# Designing a minibinder against a Rhodococcus ESX-1 secretion-associated protein

The target is an ESX-1 secretion-associated protein from Rhodococcus, or possibly one domain of it, with this sequence: MSLYVDHTALEEITATCGAASRTVGEVGETVPLSVDAGDATALVLGIAALLLENGGELVAALAKTSVVVAEINTAYRNGDHDLASDLTRAWTE

Its binding site is a long, largely hydrophobic surface formed mainly by helices. The starting binder lays two helices along it and has 67 residues: MSKTDLLKKVIEDAANLFPAEALKALDKAIEAAEKDPDEVKEIVEKAKKRLKKIIKNFKEEPKEILS

The two are predicted to dock like this:
Amino acid sequence: MSLYVDHTALEEITATCGAASRTVGEVGETVPLSVDAGDATALVLGIAALLLENGGELVAALAKTSVVVAEINTAYRNGDHDLASDLTRAWTE
Amino acid sequence: MSKTDLLKKVIEDAANLFPAEALKALDKAIEAAEKDPDEVKEIVEKAKKRLKKIIKNFKEEPKEILS
């Protein structure tokens, strides 16, 4: 059974995705922009770059999910159940 | 557990696991950097795999819940 019409539940999922996106993005705030690790400085900065790159990917995925769920909720509110079903299917492919 | 509850859990798991694994990897790499640069490479590769798996699970699990 797919998501059914429960606008409050869809709003909660939208908000949860937004909060999660911010939480993951905050990891980037803890990553040092410069570090002195002697000979290992380049390697440590490489890990920082890895964290920022992967964090950005997850932030984008969470933000996209939030937008899509909000669009599905709007489609249901407008009575466009065919659109809501199409959006759900596209999201889960 | 409702599909809504399952989706919230998937989202919350990604948001909790990613920071924990990322910060753990950073801490380990800083500690290793002063002693063994080759260990740093291993730490980076393991972290890459774990972080990519967390992202992959987040992209795939809603598909399974809604199928």

All structures and binding outcomes here come from computation, and none has been measured. Each step mutates the incumbent, meaning the best design so far. Residues belong to the binder unless marked as the target's.

## 1. P19A

True or false: P19A weakens binding? False, it is predicted to strengthen it.

P19, in the first helix, rests against target V27, whereas alanine only grazes target T23 and V27. Nearby, E12 gains contact with target T16, and A15 with target T23, although F58 loses target T65. Removing a proline probably lets the helix settle more regularly along the site. P19A is carried forward.

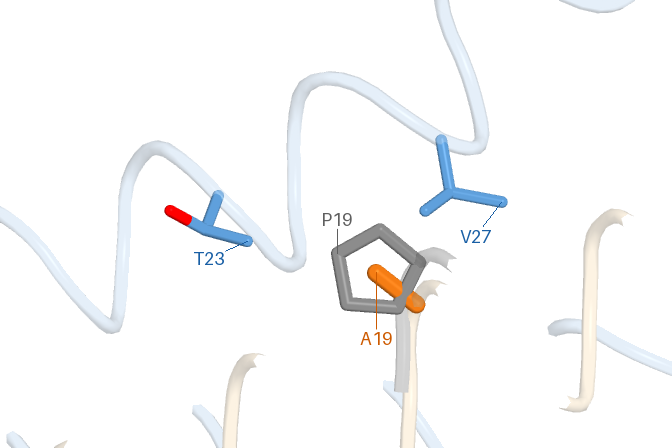
P19A beside target T23 and V27, with the old side chain gray, the new one orange and target residues blue. These views use one predicted model apiece and draw its polar contacts as dashes; only those that persist from model to model count as bonds in the text.

## 2. L7T

What would you expect L7T to do to binding? Probably weaken it, according to the prediction.

Both side chains reach from the first helix to target I13. Farther off, K63 gains target W91 and L66 loses target T92. Threonine is smaller, more polar and less suited to helices, so it may cover this hydrophobic spot less well. Leucine stays.

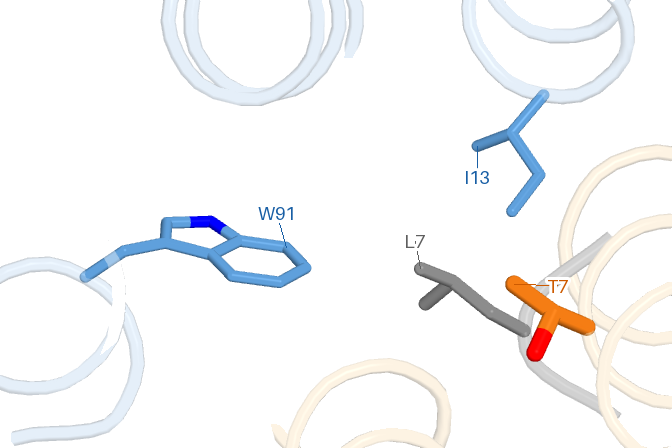
L7T with target I13 and W91.

## 3. F18I and L26I

Is F18I with L26I beneficial, detrimental or neutral? Strongly detrimental, as modelled.

In the incumbent's first helix, F18 lies among target V24, N54, G55 and L58, while L26 meets target V31 and L51. The variant cannot be placed reliably. Isoleucine may fail to fill the aromatic ring's space, but either mutation could be responsible, and both are dropped.

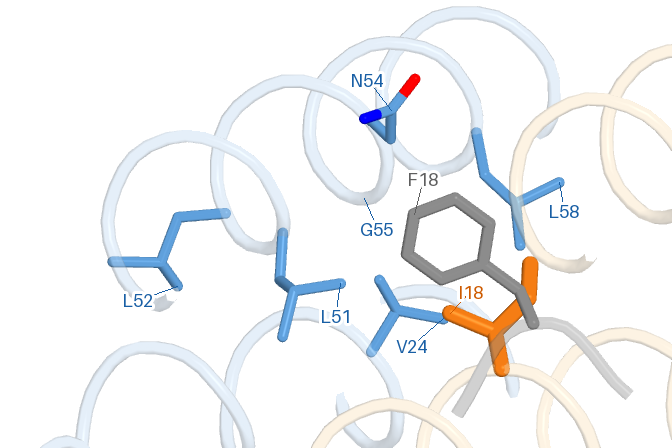
F18I among target V24, N54, G55 and L58.

## 4. L7Q, A29I and V44A

The variant with L7Q, A29I and V44A binds better than the incumbent: agree or disagree? Disagree; its predicted binding is far worse.

L7 covers target I13, while A29 and V44 approach target I47 from the first and second helices. No dependable complex emerges after the changes. Added polarity at 7, crowding at 29 and lost bulk at 44 are all plausible causes. The incumbent stands.

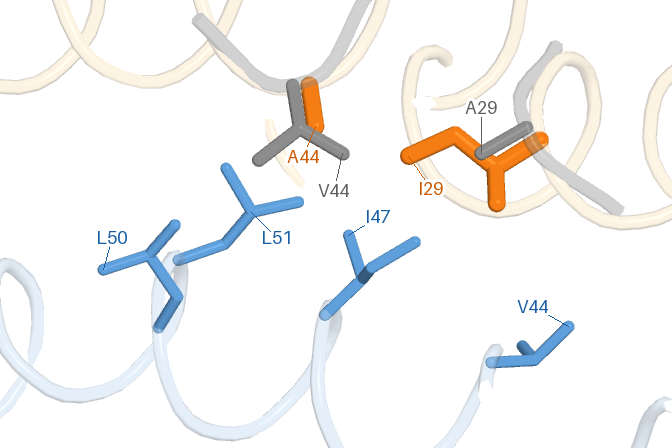
A29I and V44A near target V44, I47, L50 and L51.

## 5. K8I and V40L

True or false: K8I with V40L makes a weaker binder? False, the computed binding is stronger.

In the first helix, position 8 trades target T16 for target E12 and I13. In the second, position 40 moves from target I47 to target L43. Both new side chains plausibly improve hydrophobic coverage, though their contributions cannot be separated. Both join the incumbent.

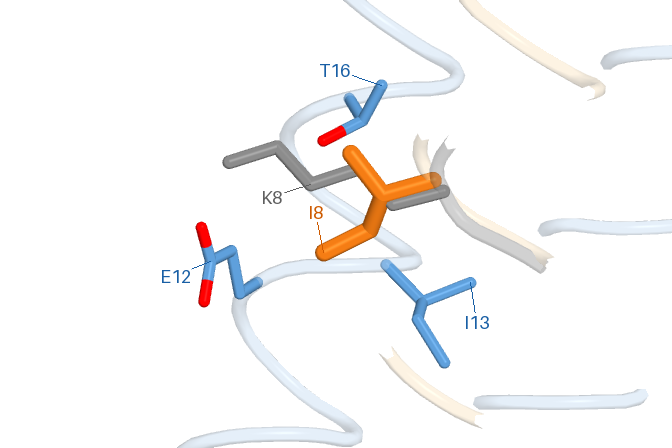
K8I with target E12, I13 and T16.

## 6. I11L and E12R

How would you expect I11L with E12R to affect binding, if at all? The prediction is a large weakening.

These first-helix neighbours both touch target T16 in the incumbent, and I11 also touches target C17. The variant, which reshapes one side chain and reverses the other's charge, has no trustworthy placement. This step alone cannot assign blame, and neither mutation is kept.

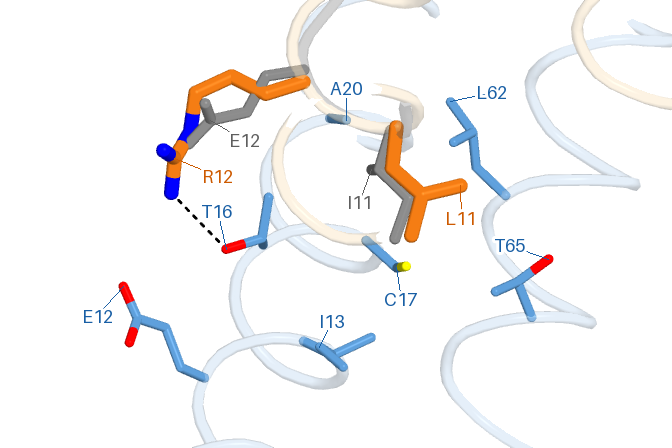
I11L and E12R near target I13, T16, C17 and A20.

## 7. I11L

Which word fits I11L alone: beneficial, detrimental or neutral? Detrimental, with a large predicted loss.

Even with E12 intact, the binding arrangement becomes uncertain, so I11L could account for the previous result. Leucine matches isoleucine in size but branches farther from the backbone, suggesting that the fit against target T16 and C17 depends on exact shape. I11 stays.

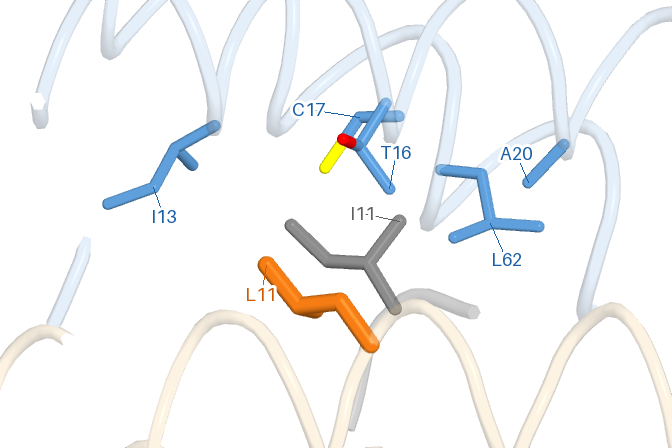
I11L among target I13, T16, C17, A20 and L62.

## 8. I55V

I55V improves on the incumbent: agree or disagree? Disagree; it is expected to bind worse.

I55, in the second helix, spans target N54, E57 and L58. The shorter valine no longer reaches target L58, and K52 loses its hydrogen bond to target N54 and salt bridge with target E57. A new contact between L23 and target V27 apparently cannot compensate. Isoleucine is retained.

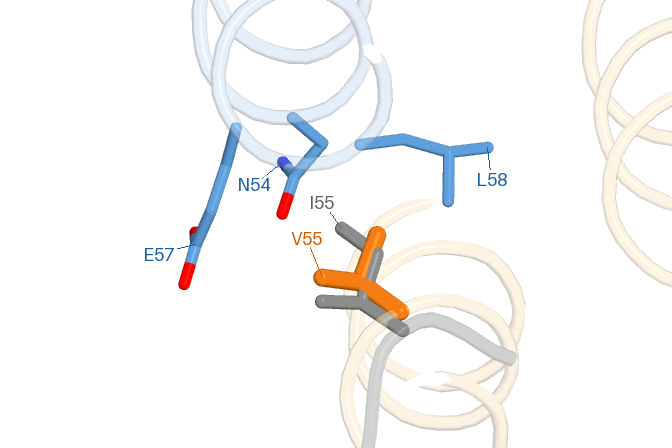
I55V beside target N54, E57 and L58.

## 9. V44Y

True or false: V44Y loosens the binder's hold? False, the modelled hold tightens.

From the second helix, valine reaches only target I47, while tyrosine spreads over target G46, I47 and L50. Glycine's lack of a side chain probably leaves room for the flat ring. L23, L40 and I43 also gain contacts with target V27, V44 and I47, respectively. V44Y is carried forward.

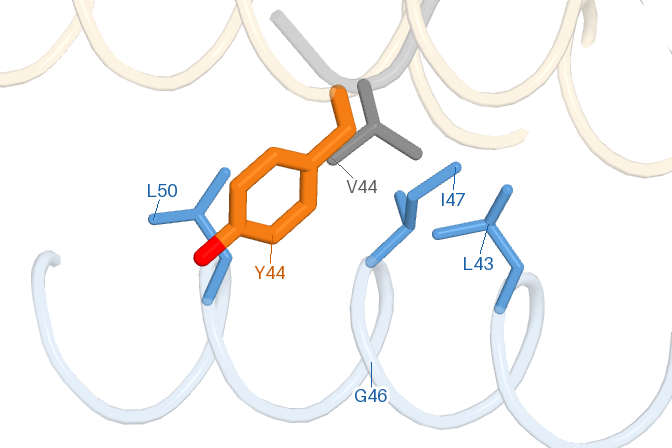
V44Y with target L43, G46, I47 and L50.

## 10. K52Q

What, if anything, should K52Q do to binding? Probably nothing, as predicted binding is about the same.

In the incumbent, this second-helix lysine only brushes target N54 and E57, and glutamine brushes just the former. Such light contact suggests that the positive charge contributes little. The incumbent is unchanged.

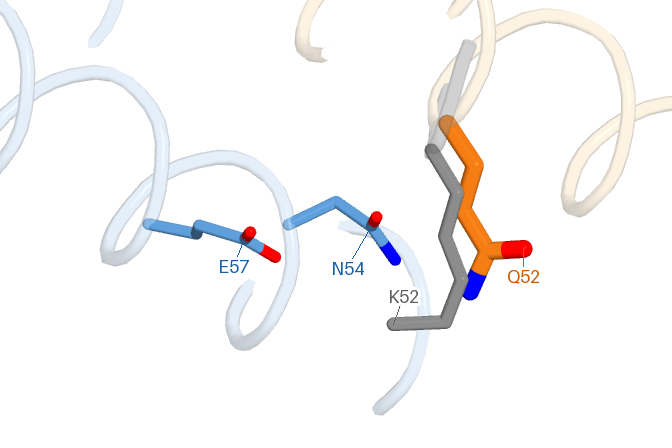
K52Q near target N54 and E57.

## 11. I43V and L66R

Would you call I43V with L66R beneficial, detrimental or neutral? Detrimental, in the prediction.

Both sit in the second helix. Valine preserves the contact with target I47, but position 66 shifts from target W91 to target T92. Losing leucine against the tryptophan ring is a plausible cost, though the smaller valine may also matter. Neither is kept.

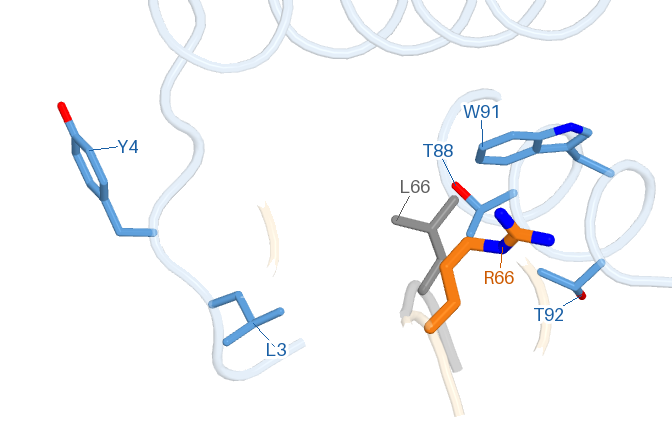
L66R near target L3, T88, W91 and T92.

## 12. K52T

K52T gives a better binder than the incumbent: agree or disagree? Disagree; computed binding is about equal.

Like glutamine, threonine skims target N54 and leaves target E57. A second neutral replacement with little effect supports the idea that this position tolerates different polar side chains. K52 remains.

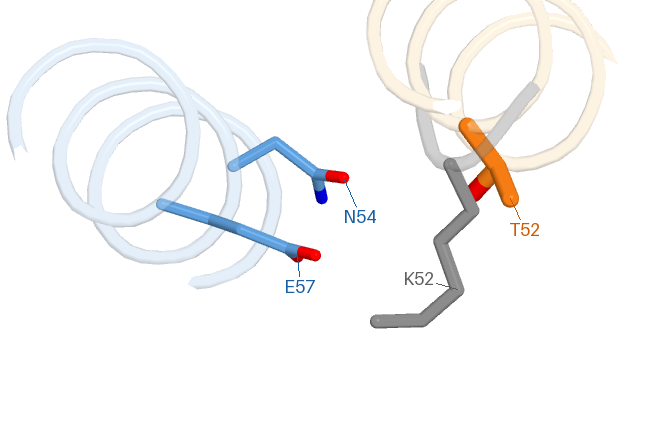
K52T beside target N54 and E57.

## 13. K41E

True or false: K41E makes binding weaker? False; predicted binding barely shifts.

Lysine in the second helix just reaches target L43, and glutamate sits more firmly against it. That leucine has no charge to favor either one, which may explain why the reversal is tolerated. The mutation is not adopted.

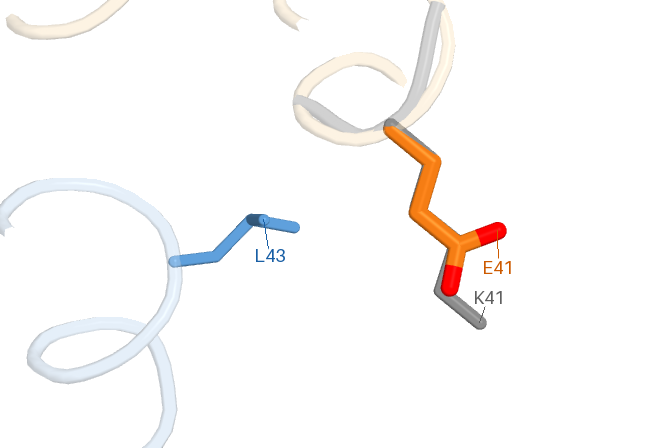
K41E next to target L43.

## 14. F58K

What effect on binding would you expect from F58K? A severe weakening is predicted.

F58 projects from the second helix onto target L58, A61, L62 and T65. With lysine there, no reliable bound structure is found. A flexible, charged side chain is probably a poor substitute for a broad ring on this mostly nonpolar patch. Phenylalanine stays.

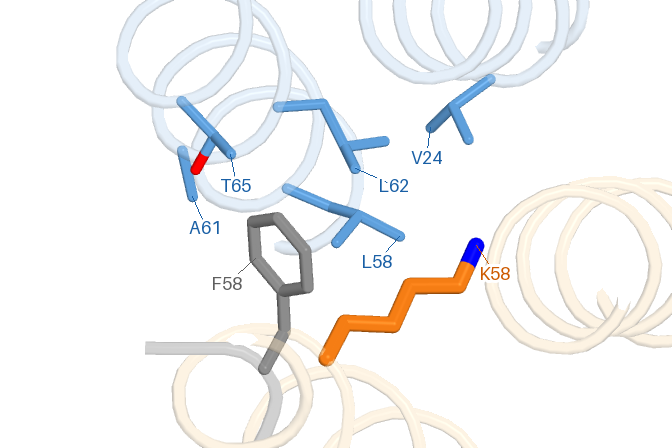
F58K among target L58, A61, L62 and T65.

## 15. E12G, A14I and F58Q

Are E12G, A14I and F58Q together beneficial, detrimental or neutral? Highly detrimental to modelled binding.

The variant's position on the target is unresolved. Glycine removes the side chain touching target T16 and may loosen the first helix, while isoleucine adds bulk where A14 grazes target L58. Losing the F58 ring again is a likely cause, but it is not isolated here. All three are discarded.

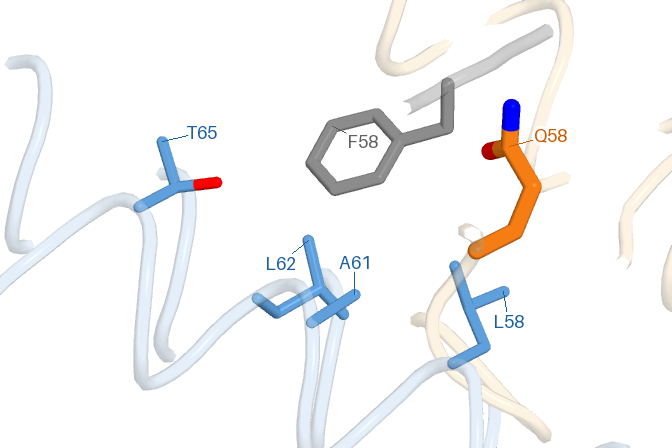
F58Q, laid onto the incumbent's pose, with target L58, A61, L62 and T65.

## 16. K52Q and P62A

K52Q with P62A beats the incumbent: agree or disagree? Disagree; the two designs are predicted to bind about equally.

Q52 again lightly touches target N54. Late in the second helix, alanine takes over proline's contact with target W91, so either compact side chain seems adequate. Removing a proline is therefore no guarantee of improvement. The incumbent stands.

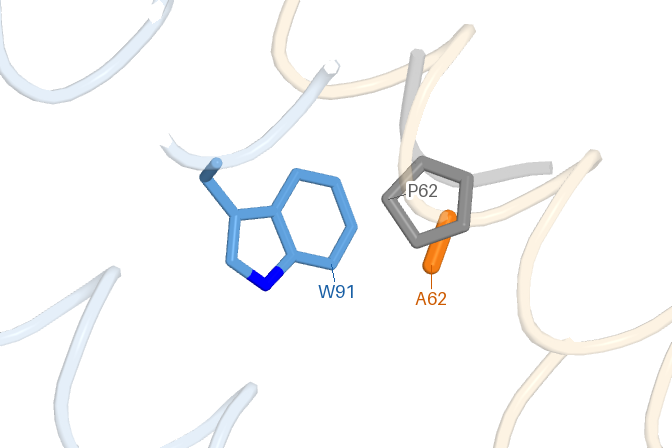
P62A beside target W91.

## 17. K63H

True or false: K63H weakens binding? False; the computed strength hardly changes.

Near the end of the second helix, histidine still leans on target T92 but lacks lysine's hydrogen bond to that residue's backbone. The bond may be worth little so near the target's terminus, where water can probably replace it. K63 is retained.

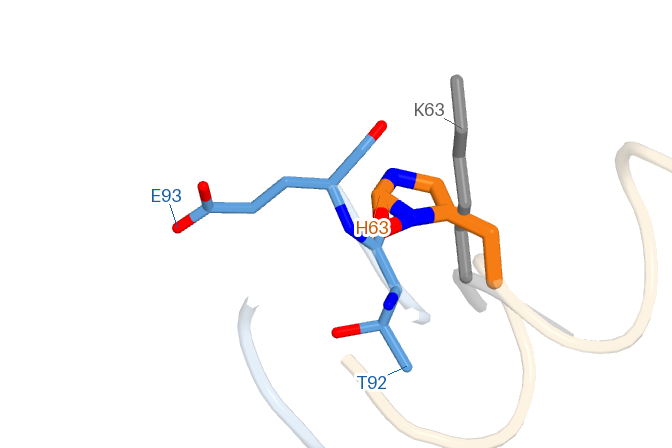
K63H with target T92 and E93.

## 18. L51Q

What would you expect of binding after L51Q? Probably a weaker hold, the prediction says.

The binder's L51, in the second helix, nestles against target L51 and N54. Glutamine still touches target L51 and forms hydrogen bonds to its backbone and to target N54. These may not repay the cost of taking an amide out of water. Contacts also shift elsewhere, including A29 losing target I47. Leucine stays.

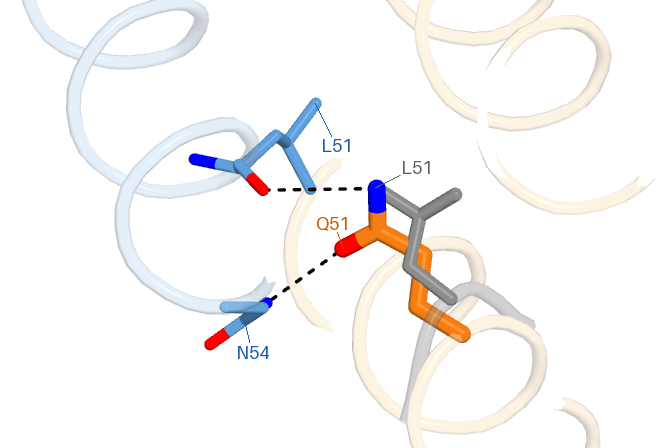
The binder's L51Q beside target L51 and N54.

## 19. T4P, L6R and P37K

Is the combination of T4P, L6R and P37K beneficial, detrimental or neutral? Beneficial to predicted binding.

Position 4 keeps target A9 and exchanges target I13 for target L3. It lies at the start of the first helix, where proline is usually easy to accommodate. Neither leucine nor arginine at 6 makes lasting contact with the target.

In the second helix, P37 scarcely reaches target A40, whereas lysine lies against target D39 and L43 and donates a hydrogen bond to the backbone of target D39. That may help, but no mutation here is tested alone. All three are kept.

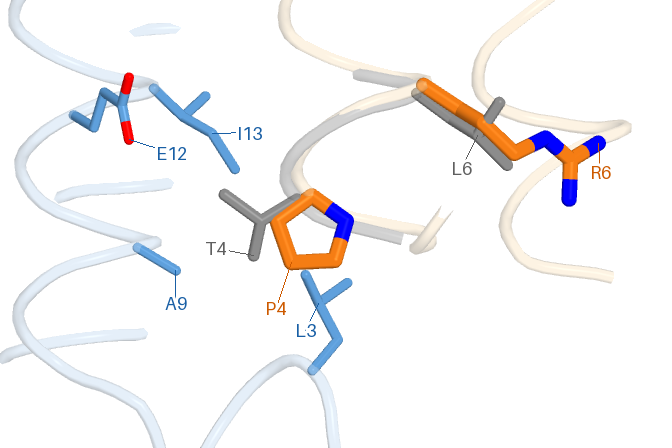
T4P and L6R with target L3, A9, E12 and I13.

## The best design and what the target wants

The best design carries T4P, L6R, K8I, P19A, P37K, V40L and V44Y. It is predicted to bind far better than the starting design, with a confidently modelled interface. Its sequence is: MSKPDRLIKVIEDAANLFAAEALKALDKAIEAAEKDKDELKEIYEKAKKRLKKIIKNFKEEPKEILS

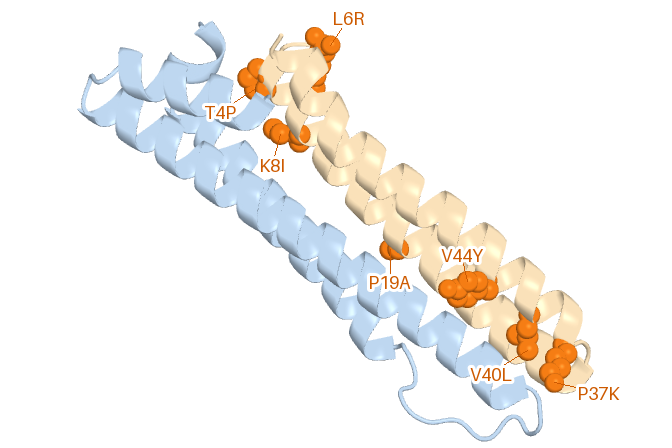
The whole final complex, with the target pale blue, the binder pale orange and side chains that differ from the start as orange spheres.

The predictions favor closely fitted hydrophobic side chains along both binder helices. The clearest needs are isoleucine at 11 against target T16 and C17, and phenylalanine at 58 against target L58, A61 and L62. They also favor leucine at 7 and 51, isoleucine at 55, alanine over proline at 19, and tyrosine at 44 across target G46, I47 and L50. Support for F18, L26 and L66, and for the new P4, I8, K37 and L40, is less direct because it comes from combined mutations.

Positions 41, 52 and 63 tolerate the polar replacements tried, and 62 accepts alanine. The changes to avoid, on these predictions, are shortening or rebranching the central hydrophobic side chains and replacing them with polar or charged ones, even when the replacement offers new hydrogen bonds.